Q: The target is a DivIVA domain-containing protein from Ruminococcus.

Target sequence: MGLLDKLLNEGNNDEKNVNGSEQAAEGVLRTVRFGGYDRKETLMAINRLQNEIYALEQALNAKKLGMSYKVPPEEELSPISRAMTGGFSEKDANTYFDELFEQIRVLREKLAEDGEE

Starting minibinder: MITVSFEIPLSRVSTDEDNPAAAAMRRAVEALEESSSFHVVFFRDPDGKPQILEAERKPGGRLRVTVYGFNVESEEEAEAKAARIRASILARQ

A: Every structure and outcome here reflects a computed picture of the interface, not a measurement.

Q: What is the verdict on the binder changes R44N+F70Y?

A: Detrimental, by prediction. In the parent, meaning the best design so far, Arg44 forms a salt bridge with target Glu57, and Phe70 rests against target Leu43, Met44 and Asn47. The variant cannot be placed reliably, so its contacts cannot show which change hurts.

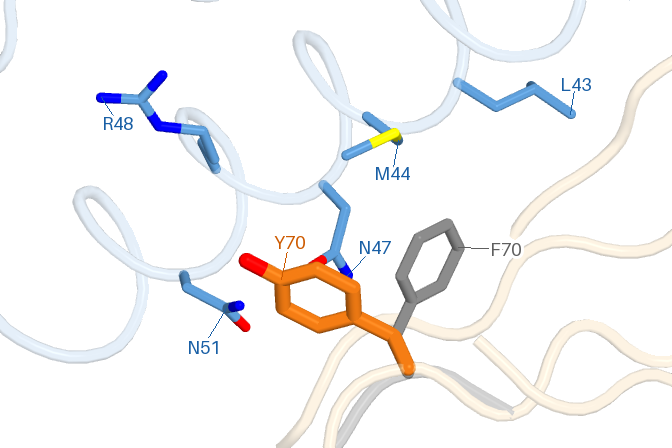
F70Y, overlaid on the parent's pose, near target Leu43, Met44 and Asn47, with the old side chain gray, the new one orange and target residues blue. Dashes in these pictures mark polar contacts in a single prediction; only those that persist from model to model count as bonds in the text.

Q: Is F42Y+N71H bad news for binding?

A: Yes, it is predicted to be. Binder Phe42 lies against target Gly27, Leu29, Ile46 and Tyr96, while binder Asn71 only grazes target Asn51. A hydroxyl may suit Phe42's largely nonpolar surroundings poorly, but the variant has no dependable pose to confirm that.

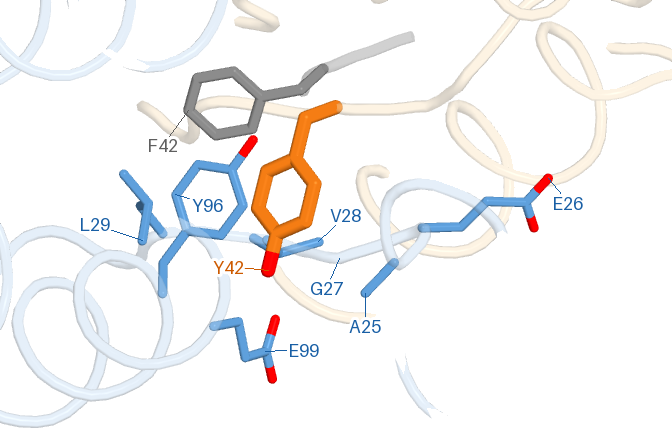
F42Y near target Gly27, Leu29 and Tyr96.

Q: Is H39L+F42R a stronger binder than the parent, or a weaker one?

A: Neither; modelled binding is equivalent. Binder Arg42 trades the ring's contacts for target Glu26, and binder Met1 and Phe70 lose some packing. Binder Leu39 keeps target Val28 and adds Leu29 and Arg30, which may compensate.

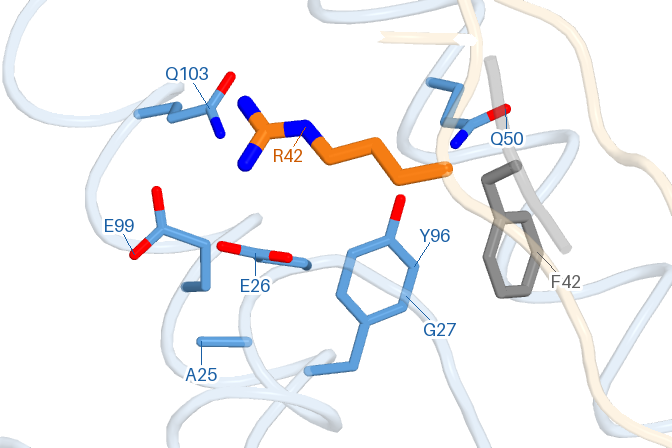
F42R near target Glu26, Gly27 and Tyr96.

Q: Is the effect of F42W+I52V+F70Y on affinity positive, negative or null?

A: Negative, as computed. This trial enlarges both binder rings and shortens Ile52, which meets target Asn47 in the parent. Crowding is conceivable, but no trustworthy bound arrangement emerges, so the cause stays open.

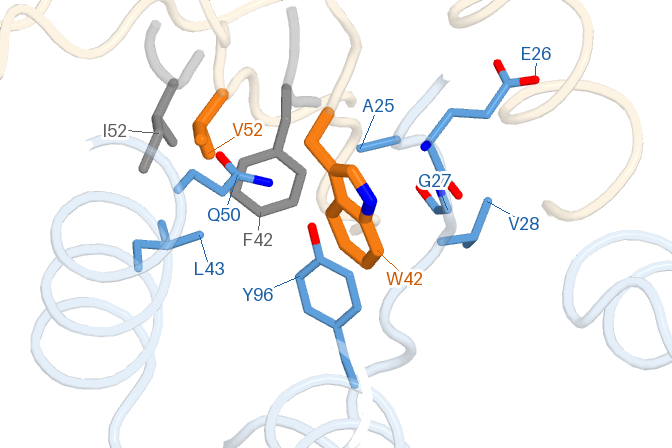
F42W and I52V with target Gly27, Leu43, Gln50 and Tyr96.

Q: Is binding enhanced by Y68W+F70T?

A: No, predicted binding is essentially unaltered. Binder Thr70 gives up the ring's packing and only brushes target Asn47. Possibly offsetting this, binder Trp68 keeps target Leu43 and picks up Lys40, which binder Met1 releases, while binder Glu54 also reaches Leu43.

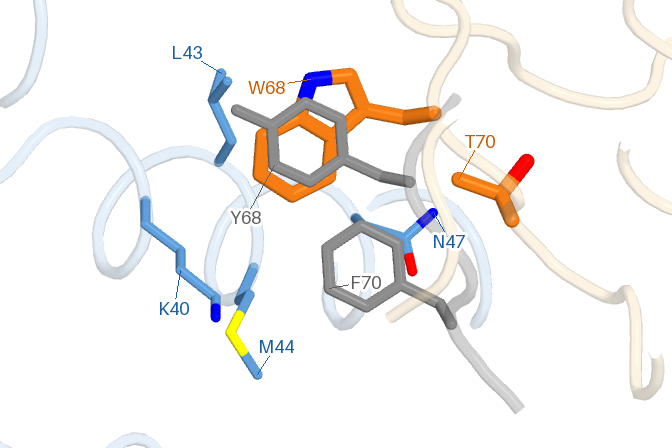
Y68W and F70T with target Lys40, Leu43, Met44 and Asn47.

Q: What is the verdict on V40A+G48F?

A: Neutral, by prediction. Binder Ala40 loses target Leu43 but keeps Phe88 and forms a backbone hydrogen bond with Leu29, something that needs no large side chain. Binder Phe48, like the glycine, hardly reaches target Tyr54. Elsewhere, binder Phe38 gains backbone bonds to target Thr31, while binder Pro50 loses Tyr54.

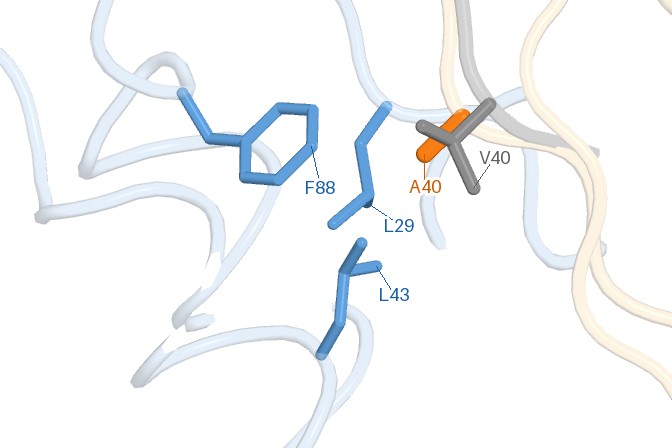
V40A with target Leu29, Leu43 and Phe88.

Q: Is S37L+F38P bad news for binding?

A: No, the prediction is good news, and this variant becomes the parent. Binder Ser37 only skimmed target Thr31, whereas Leu37 lies along the loop of Thr31, Val32 and Arg33. Binder Pro38 replaces ring packing on Thr31 with a backbone hydrogen bond. Binder His39 also bonds to Thr31's backbone, and binder Val41 meets target Val28. Leucine probably covers more surface while proline stiffens the binder loop, but their contributions are not separated.

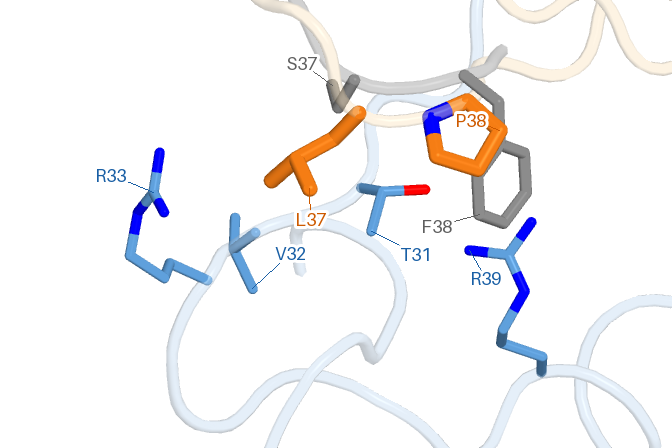
S37L and F38P with target Thr31, Val32, Arg33 and Arg39.

Q: Is G60D+Y68F stronger or weaker than this new parent?

A: Neither; it is expected to bind equivalently. Binder position 60 makes no lasting target contact either way. Binder Phe68 sits against target Leu43 as tyrosine does, suggesting the hydroxyl is dispensable.

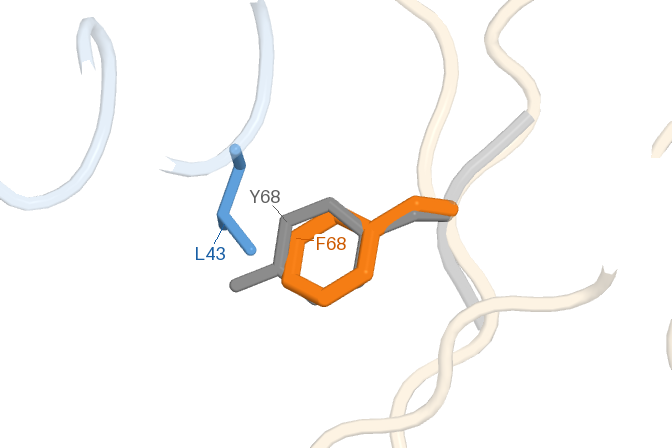
Y68F beside target Leu43.

Q: Is the effect of R44K+F70Y positive, negative or null?

A: Null for computed affinity. Binder Lys44 preserves the positive charge and the salt bridge to target Glu57. Binder Tyr70 keeps target Asn47 but loses Leu43 and Met44, with no evident net cost.

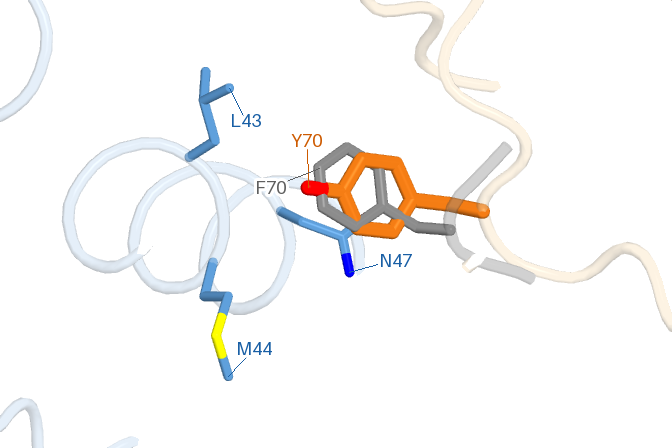
F70Y with target Leu43, Met44 and Asn47.

Q: Does V41S+E54D+N71R enhance binding?

A: No, modelled binding is diminished. Binder Ser41 scarcely reaches target Val28, where valine fits closely, and binder His39 loses that contact too. Binder Asp54 retains the salt bridge to target Arg39, while binder Arg71 has no steady partner. Less nonpolar cover over Val28 is a plausible cause, though not an isolated one.

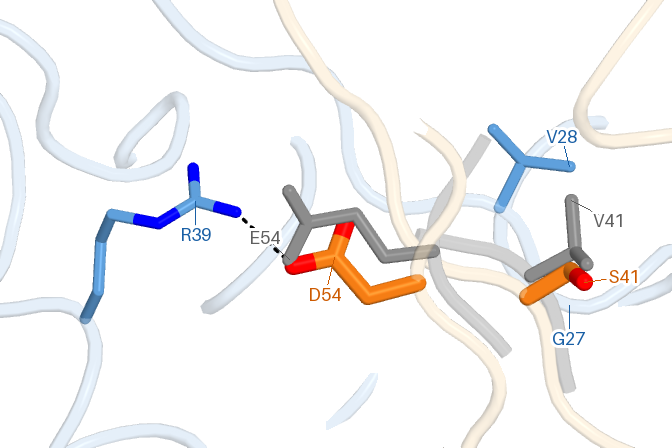
V41S and E54D with target Gly27, Val28 and Arg39.

Q: What is the verdict on L37Q+H39Q+V41Y?

A: Detrimental, by prediction. Binder Gln37 keeps target Thr31 but loses Val32 and Arg33. Binder Gln39 retains its packing without the hydrogen bond to Thr31, and binder Tyr41 still meets target Val28. A looser hold on the target loop may explain the decline.

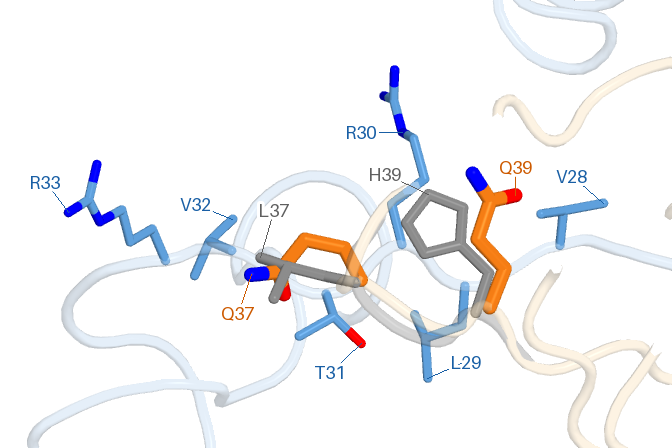
L37Q and H39Q along target Val28 through Arg33.

Q: Is R27N+R44K+F70V bad news for binding?

A: No, the prediction is neither good nor bad. Binder Asn27 loses arginine's salt bridge and hydrogen bond to target Glu26, and binder Val70 keeps only target Asn47. Binder Lys44 still pairs with target Glu57, and binder Asn71 gains a hydrogen bond to target Asn51.

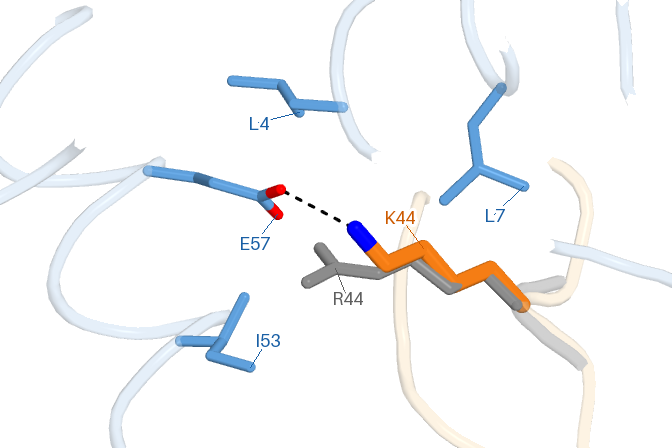
R44K, with the old binder overlaid on the new pose, near target Leu4, Leu7, Ile53 and Glu57.

Q: Does P38Q+F70H make a stronger binder or a weaker one?

A: A weaker one, as modelled. Binder Gln38 keeps the backbone bond to target Thr31 and adds one to Arg39. Binder His70 bonds to target Asn47 but leaves Leu43 and Met44. Similar losses at 70 are tolerated in other trials, so removing proline may matter more, especially as binder Leu37 loses target Val32 and binder His39 loses target Val28.

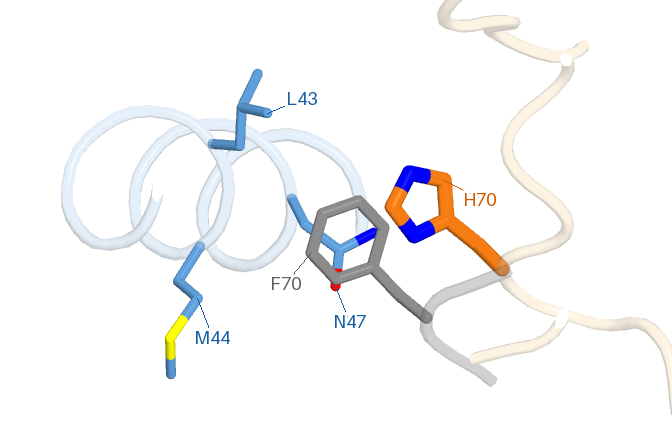
F70H with target Leu43, Met44 and Asn47.

Q: Is the effect of V40Q+K49W positive, negative or null?

A: Strongly negative for predicted affinity. The parent's Val40 pairs its backbone with target Leu29 and touches Phe88, while its Lys49 leans on target Tyr54. A longer, polar glutamine might disturb that pairing, but the variant has no reliable pose, and tryptophan could also be responsible.

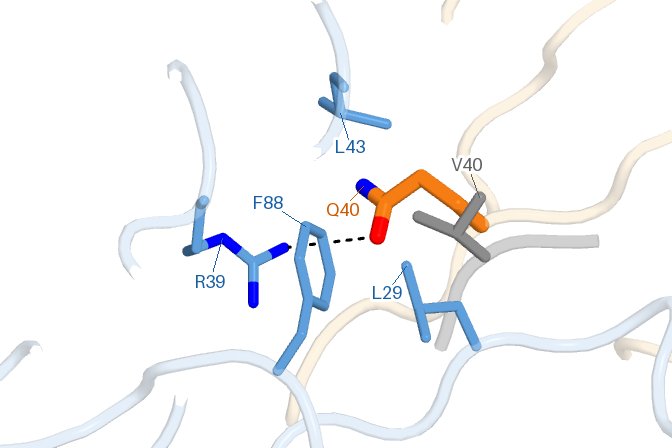
V40Q with target Leu29, Arg39, Leu43 and Phe88.

Q: Is binding enhanced by V40M+F43K+F70I?

A: No, computed binding is greatly diminished. Binder Met40 keeps valine's contacts and adds target Leu43. Binder Lys43 meets target Glu26, where phenylalanine only grazed Ala25, and binder Ile70 keeps just target Asn47. Binder Arg27 and Val41 lose packing against target Glu26 and Val28, respectively. These shifts do not readily explain so large a drop.

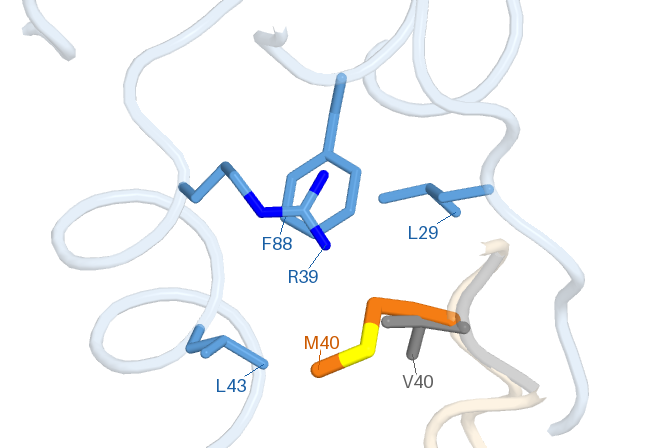
V40M with target Leu29, Arg39, Leu43 and Phe88.

Q: What is the verdict on K49I+F70Q+N71W?

A: Neutral, by prediction. Binder Ile49 largely withdraws from target Tyr54. Binder Gln70 loses target Leu43 and Met44 but hydrogen-bonds to Asn47, and binder Trp71 settles against target Asn51, which asparagine only brushed. Gains and losses may cancel.

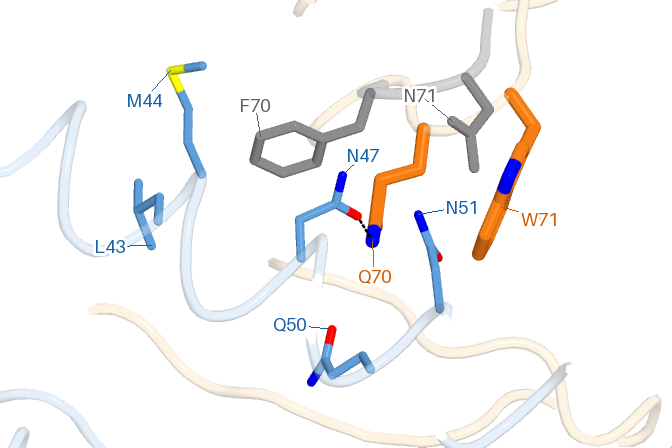
F70Q and N71W with target Leu43, Met44, Asn47 and Asn51.

Q: Is R27I+H39V+D47S bad news for binding?

A: No, the prediction is very good news, and this becomes the parent. Binder Ile27 gives up arginine's bonds to target Glu26 and lightly touches Leu3, Leu4, Ala25 and Val28. Binder Val39 keeps only target Arg30, and binder Ser47, like aspartate, just skims target Tyr54. Binder Pro38 gains a backbone-to-backbone hydrogen bond with target Thr31. Valine favors strands and may improve that pairing, but the contacts explain little of so large a gain, and no change is isolated.

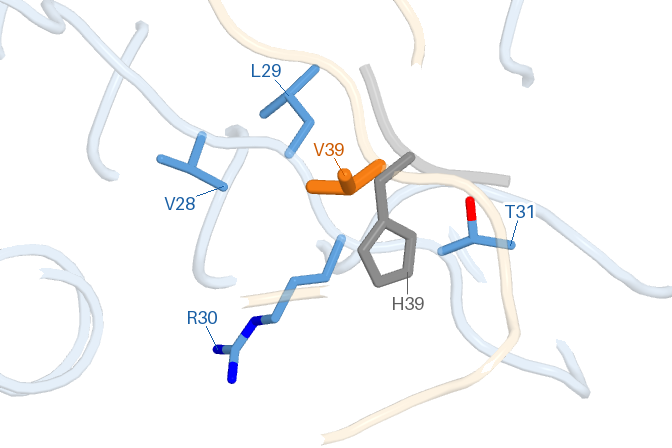
H39V with target Val28, Leu29, Arg30 and Thr31.

Q: Which design is best overall?

A: The one carrying R27I+S37L+F38P+H39V+D47S, which has a confidently modelled interface and is predicted to bind far better than the start.

Its sequence: MITVSFEIPLSRVSTDEDNPAAAAMRIAVEALEESSLPVVVFFRDPSGKPQILEAERKPGGRLRVTVYGFNVESEEEAEAKAARIRASILARQ

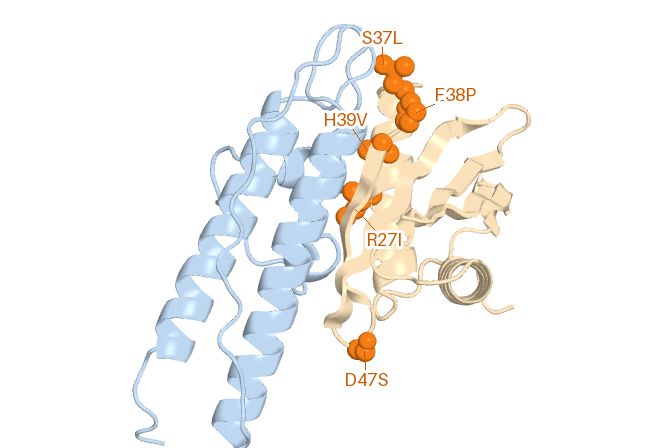
The whole final complex, with the target pale blue, the binder pale orange and side chains that differ from the start as orange spheres.

Q: What does this target want from a binder?

A: The predictions favor backbone pairing along target Glu26 to Thr31, supplied by binder Pro38, Val40 and Phe42. Nonpolar binder side chains accompany it: Leu37 on the target loop, Val39 on target Arg30, Val41 on target Val28, and Phe42 among target Leu29, Leu43, Ile46 and Tyr96.

Against the target's helices, they favor a positive charge at binder 44 for target Glu57, an acid at 54 for target Arg39, and an aromatic ring at 68 for target Leu43. In the best design, binder Glu30 also bonds to the backbone of target Leu3 and Leu4, and binder Lys49 and Pro50 cover target Tyr54. Binder position 70 accepts varied side chains.

The predictions argue against glutamine or methionine at binder 40, tyrosine or tryptophan at 42, and polar replacements at 37, 38 and 41. Each comes alongside other changes, so these cautions remain inferences.